# Mutating a minibinder against the head-to-tail stopper

The target was the head-to-tail stopper from an unclassified Fromanvirus.

Target sequence: MEYTPPPLLAVSRLVMITGPRESRDLDSYHTSIEDAREAAITLVAGKGWHFTTDDRRTRFAAGLETGEILWDEEINHVGAVYAYELAEPIIQPTVKF

Starting binder sequence: HHLSRRGLRRELELELKEVKQDFRSFKRKVKNAMKFIKKKLAKARAEADPEKKKAAIEKYKMLAKVLRAIYKKGKQETKDDIKELKELIRRV

Predicted complex (target, then binder):
Amino acid sequence: MEYTPPPLLAVSRLVMITGPRESRDLDSYHTSIEDAREAAITLVAGKGWHFTTDDRRTRFAAGLETGEILWDEEINHVGAVYAYELAEPIIQPTVKF
Amino acid sequence: HHLSRRGLRRELELELKEVKQDFRSFKRKVKNAMKFIKKKLAKARAEADPEKKKAAIEKYKMLAKVLRAIYKKGKQETKDDIKELKELIRRV
């Protein structure tokens, strides 16, 4: 029996812009742009960050914005979140069981 | 302690390269974020609702100020780190 997972078509990315030694991106890859947007929103919330307003979150979730700047006023951290389609799909290997 | 002088120098030189690489990545992220903020400011200035317009403009202007401060601090810290590493390398 073989199963070929669908290609990965989109990425969600969180960019943390605090300083040179602490600026690692957090990426995940998804089979749809809708899944990438949902994952991005979940990641932002999981880090304790928030969109500037609920309206900005709603627009991002609806795909009206591909990215948003995030600001954590308590620790004065700046970040950015993105969800976008890959220029080239990532073909996943066939699974045999 | 007395590790090989060549070995210690190599380790310090690798760290110096890493510090420089980290700063280049950081600079790119800051530059991209500033471009993004400029786009949002332009969009906010076109907002029809005067209360939403004022709030958005103020927010993105503040974010730009914060980002410039983060960049300035990170640039200075990088300069200090490079200076310290070069001094350590010289003393080996």
């Amino acid at each position: 029996m073989e199963y070929t997972p669908p290609p990965l078509l989109a990425v969600s990315r969180l960019v943390m812009i605090t300083g040179p030694r602490e600026s690692r991106d957090l990426d995940s890859y998804h089979t749809s742009i809708e899944d990438a947007r949902e994952a991005a929103i979940t990641l932002v919330a999981g880090k304790g960050w928030h969109f500037t307003t609920d309206d900005r979150r709603t627009r991002f979730a609806a795909g009206l914005e591909t990215g948003e700047i995030l600001w954590d006023e308590e620790i004065n951290h700046v970040g950015a979140v993105y969800a976008y389609e890959l220029a080239e799909p990532i073909i996943q290997p066939t699974v045999k069981f | 302690h007395h590790l090989s002088r060549r070995g210690l120098r190599r380790e310090l030189e690798l760290e110096l390269k890493e510090v420089k690489q980290d700063f280049r990545s950081f600079k790119r992220k800051v530059k991209n974020a500033m471009k993004f903020i400029k786009k949002k400011l332009a969009k906010a200035r076109a907002e029809a609702d005067p209360e939403k317009k004022k709030a958005a403009i103020e927010k993105y202007k503040m974010l730009a100020k914060v980002l410039r401060a983060i960049y300035k601090k990170g640039k200075q810290e990088t300069k200090d780190d490079i200076k310290e590493l070069k001094e350590l390398i010289r003393r080996v």

However plausible, the structures and binding effects described here were predicted, not measured.

## Helix 1 along the Pro20 loop and Ile17 strand

The first mutant introduced Phe23Met and Phe26Glu into the starting binder, the initial template (the best design so far). Phe26 lay against target Gly19 and Pro20, while Phe23 grazed Pro20. The predicted effect was strongly negative, and no reliable binding mode emerged. Burying a carboxylate against proline was probably costly, although Met23 may have contributed.

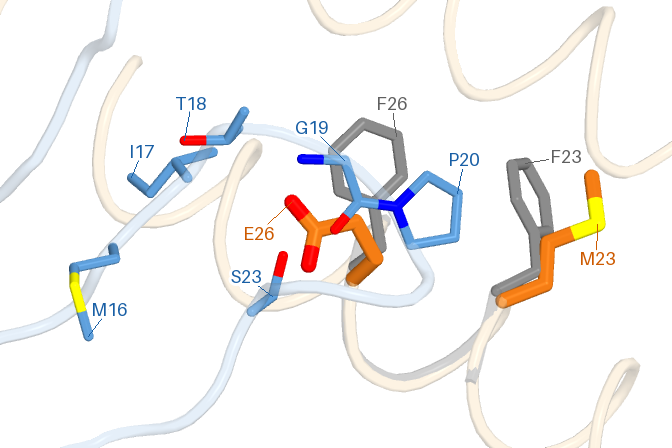
Phe26Glu and Phe23Met, overlaid on the template's pose near target Gly19 and Pro20, with old side chains gray, new ones orange and target residues blue. Dashes in these pictures mark polar contacts in a single prediction; some don't hold up in repeat predictions, and the text doesn't count them.

Asp22Ala and Lys43Leu replaced binder residues that formed salt bridges with target Arg21 and Glu65, respectively. The pair was predicted to be neutral and was not kept. Both bridges disappeared, as did one from binder Glu15, but binder Asp81 now paired with Arg21, suggesting that these charge pairs were replaceable.

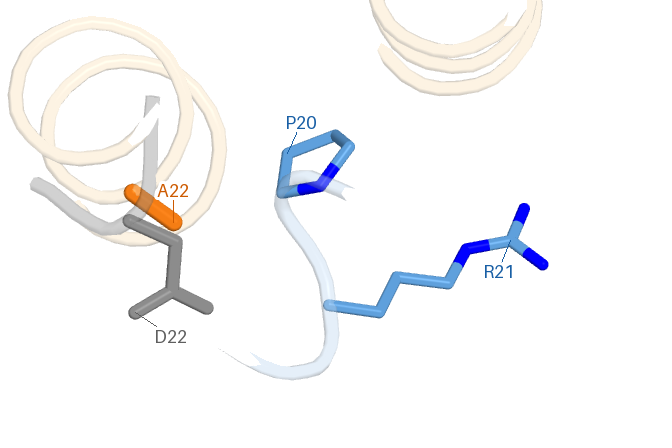
Asp22Ala beside target Pro20 and Arg21.

Next came Lys29Glu and Lys40Leu. Binder Lys29 paired with target Asp25, and Lys40 with target Glu65 and Glu68. The modelled interface neither improved nor deteriorated, so the template stayed. Glu29 faced the like charge of Asp25, while Leu40 met target Arg56 and Ile69; the new packing may have offset the repulsion.

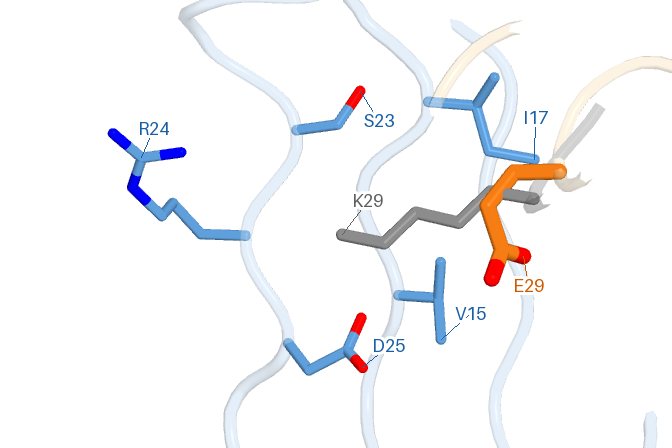
Lys29Glu near target Val15, Ser23 and Asp25.

Val30Ile and Ala33Gly altered two binder residues that brushed target Ile17, with Ala33 also close to Ile69. These mutations were predicted to be highly deleterious, leaving the binder's placement uncertain. Such light contacts do not explain the loss, though glycine may have destabilized the helix.

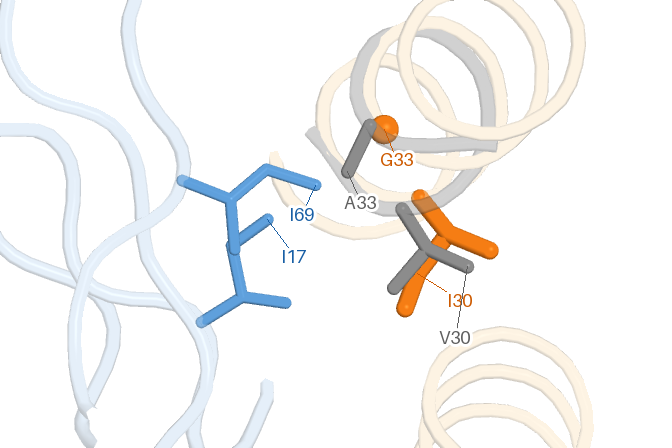
Val30Ile and Ala33Gly opposite target Ile17 and Ile69.

Another mutant combined Asp22Glu, at the salt bridge to target Arg21, with Val30Arg, at the edge of target Ile17. The modelled interface deteriorated sharply, and the complex could not be positioned reliably. Since glutamate preserved the charge, the likelier cause was a long, charged arginine in a nonpolar space.

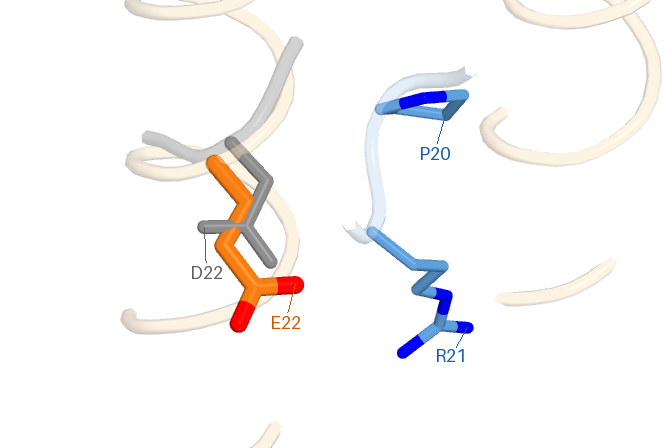
Asp22Glu next to target Pro20 and Arg21.

## The surface around Ile69, Ile17 and Trp71

Phe36Leu was then paired with Lys40Leu. The binder's Phe36 ring covered target Gly67, Glu68 and Ile69, and Lys40 bridged to Glu65 and Glu68. The predicted effect was strongly positive, and this mutant became the template. Leu36 kept the ring's partners and added target Thr66 and Tyr82, while Leu40 rested on Glu68. Binder Phe26 also reached Ile17, Ile37 met Ile69, and Tyr60 hydrogen-bonded to Glu68. The smaller residue at 36 may have let the helices settle closer, although neither mutation was tested alone.

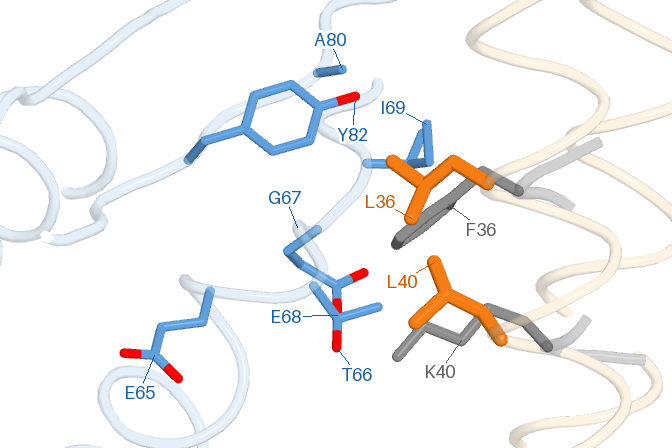
Phe36Leu and Lys40Leu against target Gly67, Glu68, Ile69 and Tyr82.

On this template, Phe26Tyr added a hydroxyl to the ring touching target Ile17, Gly19 and Pro20, and Leu67Lys changed a helix 2 residue that skimmed Ile17. The combination was predicted to be severely deleterious. No dependable complex was obtained, perhaps because one or both polar groups would have been buried without a partner.

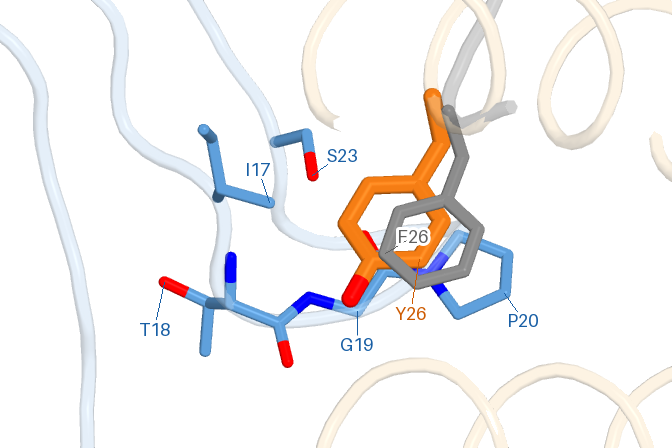
Phe26Tyr, overlaid on the template's pose, near target Ile17, Gly19 and Pro20.

Leu63Gly and Val66Lys changed two helix 2 residues that lay against target Trp71, with Leu63 also touching Ile69. The modelled interface improved, and both mutations were carried forward. Lys66 stretched along target Trp71, Asn76 and Val78 and hydrogen-bonded to the backbone of Asp72 and Ile75, using both its hydrocarbon stem and its amine. Gly63 made little contact but may have made room, for binder Lys59 gained a salt bridge to Glu68 and a backbone hydrogen bond to Trp71.

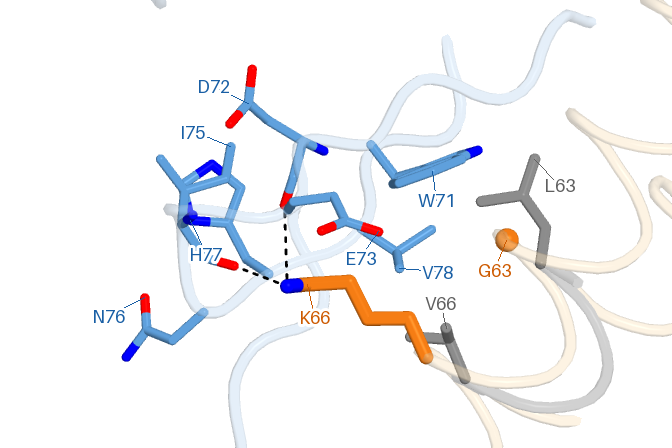
Val66Lys and Leu63Gly beside target Trp71, Asp72, Ile75, Asn76 and Val78.

The following mutant carried Phe23His and Leu36Gln. Binder Phe23 was at the fringe of target Pro20, whereas Leu36 sat among target Gly67, Glu68, Ile69 and Tyr82. A large negative effect was predicted. His23 made no lasting contact, and Gln36 hydrogen-bonded to the Gly67 backbone but lost Glu68 and Tyr82. That bond apparently could not replace nonpolar packing.

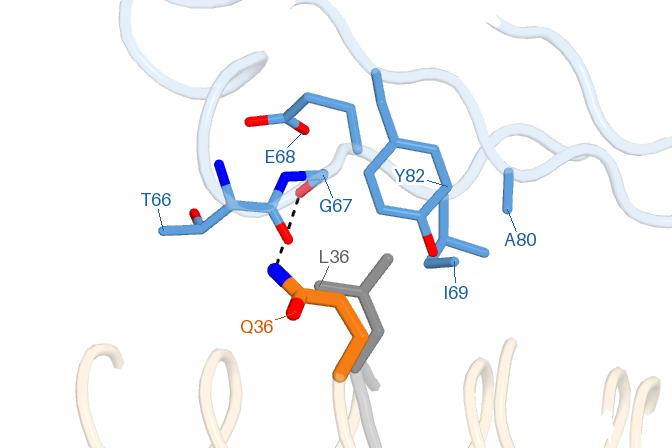
Leu36Gln among target Gly67, Glu68, Ile69 and Tyr82.

Phe26Leu removed the binder's ring from target Ile17, Gly19 and Pro20, while Lys59Arg altered the residue linked to Glu68 and Trp71. Together they were predicted to be deleterious. Leu26 fell short of Ile17, and Arg59 exchanged the salt bridge for a hydrogen bond to the target's Ile69 backbone. Binder Lys66 also lost Ile75 and Asn76, so the cost may have been spread over both helices.

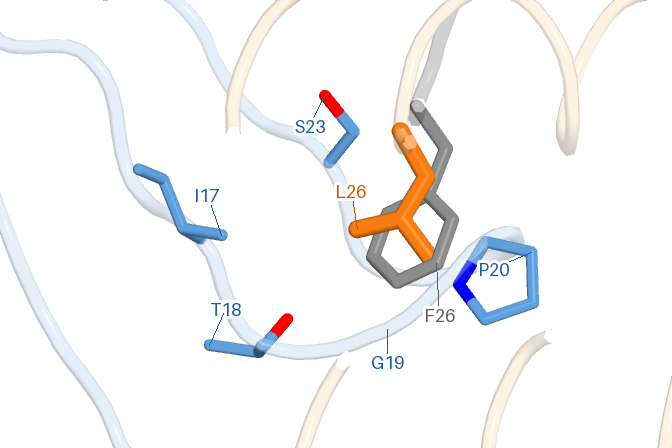
Phe26Leu facing target Ile17, Gly19 and Pro20.

## The Glu68 strand and neighbouring loops

Leu40Phe and Tyr60Ala changed two binder neighbours of target Glu68: Leu40 touched it and Ile69, and Tyr60 hydrogen-bonded to it. The modelled interface deteriorated greatly. Phe40 lay against target Trp71 instead, Ala60 offered no hydrogen bond, and binder Phe26 and Lys29 both left Ile17. Redistributing this much bulk probably disturbed the seating of the helices.

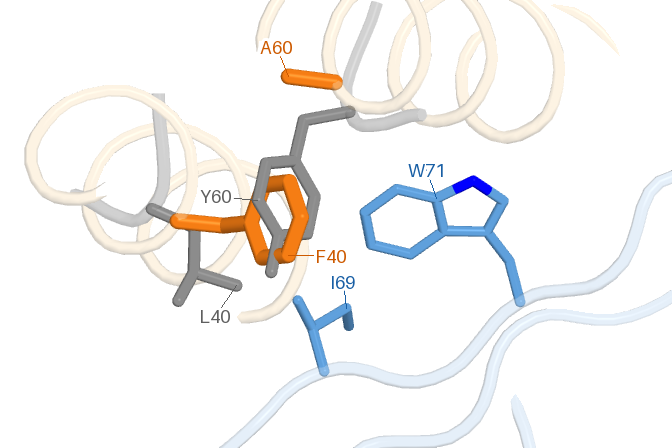
Leu40Phe and Tyr60Ala near target Ile69 and Trp71, with the template overlaid on the new pose.

Leu40Lys and Gly63Leu restored two starting residues, replacing the leucine on target Glu68 and Ile69 and the glycine close to Trp71 and Val78. The predicted effect was negative. Lys40 paired with Glu68 and Leu63 touched Ile69 and Trp71, but binder Lys59 lost its salt bridge and Leu36 lost Glu68 and Tyr82. The local gains seem to have displaced more useful contacts.

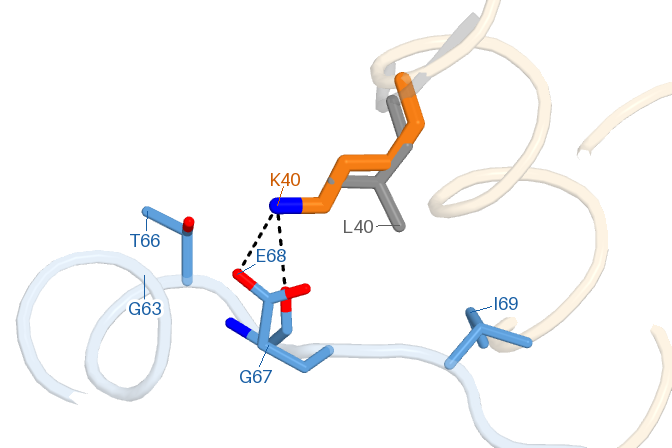
Leu40Lys beside target Gly67, Glu68 and Ile69.

Leu36Ile, at the binder's contact with target Gly67 to Ile69 and Tyr82, was combined with Glu77Tyr, at a residue that only grazed target Pro20. This mutant was predicted to be strongly deleterious. Ile36 retained just Ile69 and Tyr82, and Tyr77 found no stable partner. Isoleucine branches nearer the backbone than leucine, so shape may have mattered as well as hydrophobicity.

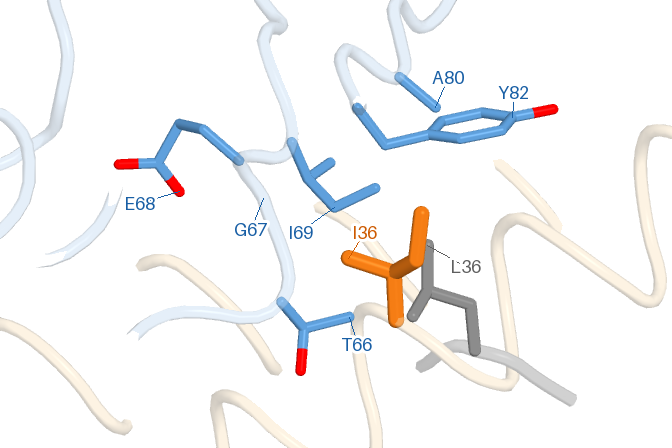
Leu36Ile among target Gly67, Glu68, Ile69 and Tyr82.

Leu40Arg and Lys66Ser replaced the binder's leucine on target Glu68 and Ile69 and its lysine along the Trp71 loop. The modelled interface deteriorated markedly. Arg40 paired with Glu68 and bonded to the backbone of target Gly63 and Gly67, while binder Lys59 lost Glu68, possibly through competition. Ser66 hydrogen-bonded to target Asn76 but appeared too short to reach the backbone of Asp72 and Ile75.

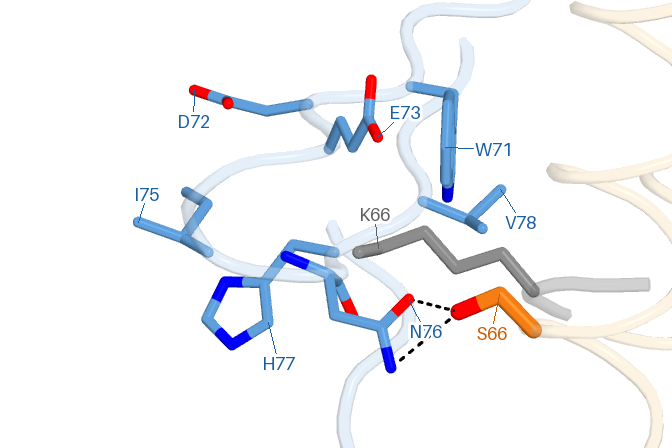
Lys66Ser near target Trp71, Asp72, Ile75 and Asn76.

## Across the face from Asp25 to Trp71

Lys29Arg and Lys52Arg came next. Binder Lys29 touched target Val15, Ile17 and Ser23 and paired with Asp25, while Lys52 lay near the like charge of target Arg59. The prediction was essentially unchanged, and the template was retained. Arg29 kept the salt bridge and similar packing, and Arg52 still faced Arg59, which probably explains the small difference.

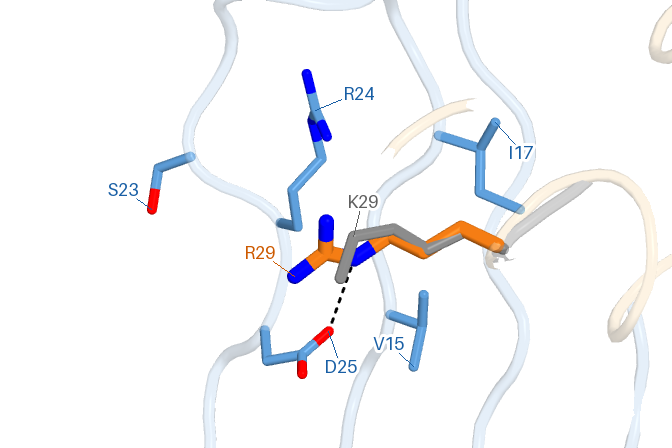
Lys29Arg against target Val15, Ile17, Arg24 and Asp25.

Met62Gln and Gly63Leu both lay opposite target Trp71, which binder Met62 rested on and Gly63 scarcely reached. They were predicted to be deleterious. Gln62 lost steady contact, and although Leu63 met Ile69 and Trp71, binder Lys59 lost its links to Glu68 and Trp71, and Lys66 its bond to Asp72. Both mutants restoring Leu63 thus lacked the Lys59 salt bridge, suggesting that bulk here held helix 2 away.

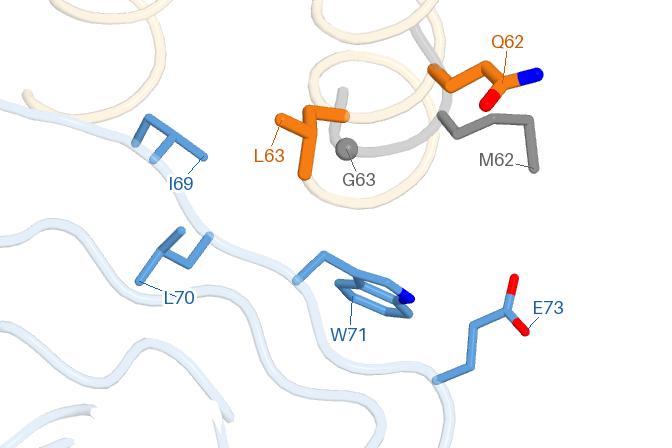
Gly63Leu and Met62Gln opposite target Ile69 and Trp71.

Leu36Gln was tried again, now with Leu67Phe. Binder Leu36 spanned target Gly67 to Ile69 and Tyr82, and Leu67 touched target Ile17 and Val78. The predicted effect was strongly negative. Phe67 added a contact with Ile69, but Gln36 held only Gly67. The two similar outcomes with Gln36 point to glutamine as a poor fit, without clearing Phe67.

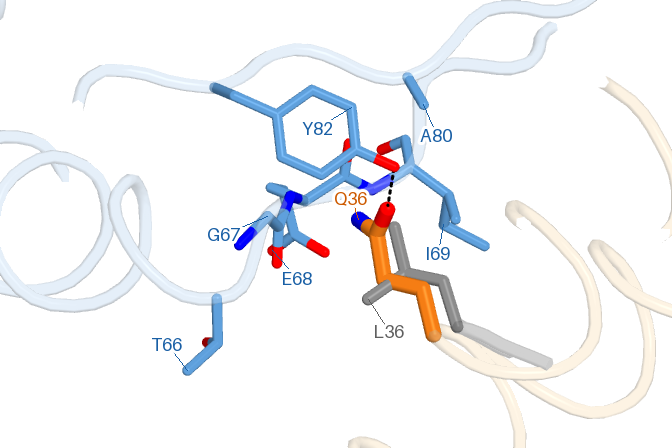
Leu36Gln beside target Gly67, Ile69 and Tyr82.

Phe26Met and Lys29Leu replaced the binder's ring on target Ile17, Gly19 and Pro20 and its salt bridge to Asp25. The modelled interface deteriorated severely, and the binder shifted. Met26 lost Ile17, Leu29 touched only Ile17, and Leu36 moved toward target Trp49. Since losing the Asp25 bridge had been tolerated in an earlier background, the missing ring may have mattered more.

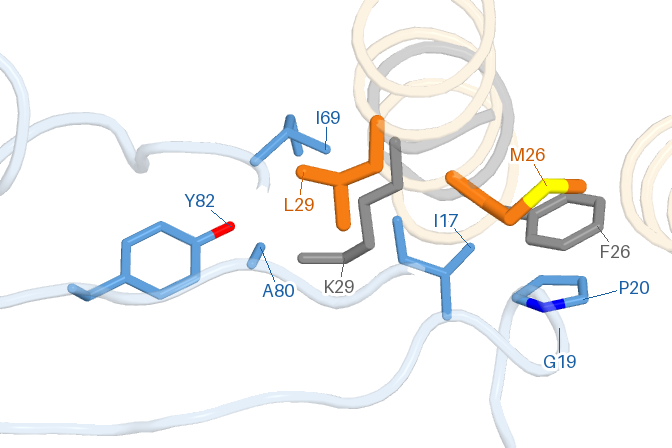
Lys29Leu and Phe26Met near target Ile17, Gly19 and Pro20, with the template overlaid on the new pose.

Lys59Phe and Lys66Glu exchanged the binder lysines that engaged target Glu68 and the Trp71 loop. A negative effect was predicted. Phe59 lay against target Thr52, Ile69 and Trp71, while Glu66 kept only Val78. A carboxylate cannot donate hydrogen bonds to backbone carbonyls, and the new aromatic packing presumably did not repay the lost polar contacts.

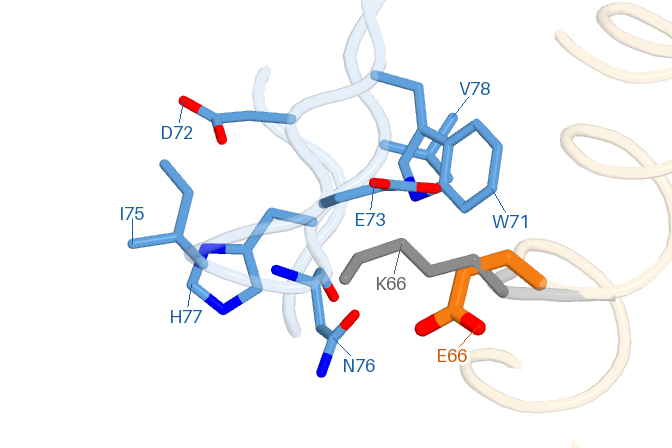
Lys66Glu near target Trp71, Asp72, Ile75 and Val78.

## The interface as a whole

The best design carried Phe36Leu, Lys40Leu, Leu63Gly and Val66Lys. Its interface was modelled with confidence and was predicted to be much better than the starting one.

Final binder sequence: HHLSRRGLRRELELELKEVKQDFRSFKRKVKNAMKLIKKLLAKARAEADPEKKKAAIEKYKMGAKKLRAIYKKGKQETKDDIKELKELIRRV

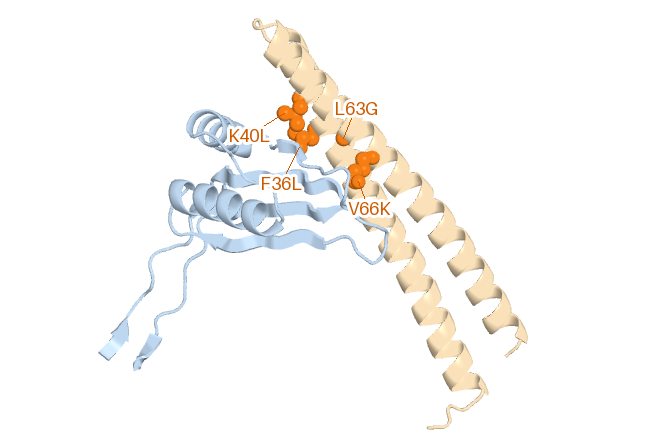
The final complex, with the target pale blue, the binder pale orange and the mutated side chains as orange spheres.

Because mutations came in pairs, preferences at single positions remain inferences. On binder helix 1, the predictions favor phenylalanine at 26 against target Ile17, Gly19 and Pro20, and leucines at 36 and 40 over target Glu68 and Ile69, with Leu36 reaching Tyr82. Position 29 accepts lysine or arginine opposite target Asp25.

On binder helix 2, they favor Lys59 and Tyr60 as polar partners for target Glu68, and methionine at 62 with glycine at 63 beside Trp71. Position 66 suits a long hydrogen-bond donor, lysine, that can reach the backbone of target Asp72 and Ile75. Nonpolar Leu67 and Ile70 cover target Val78.

The predictions argue against polar or nonaromatic replacements at binder position 26, glutamine or isoleucine at 36, aromatic or positive residues at 40, leucine at 63, and short or acidic residues at 66. They also caution against positive charge at 30 or 67, near target Ile17, and against glycine at 33.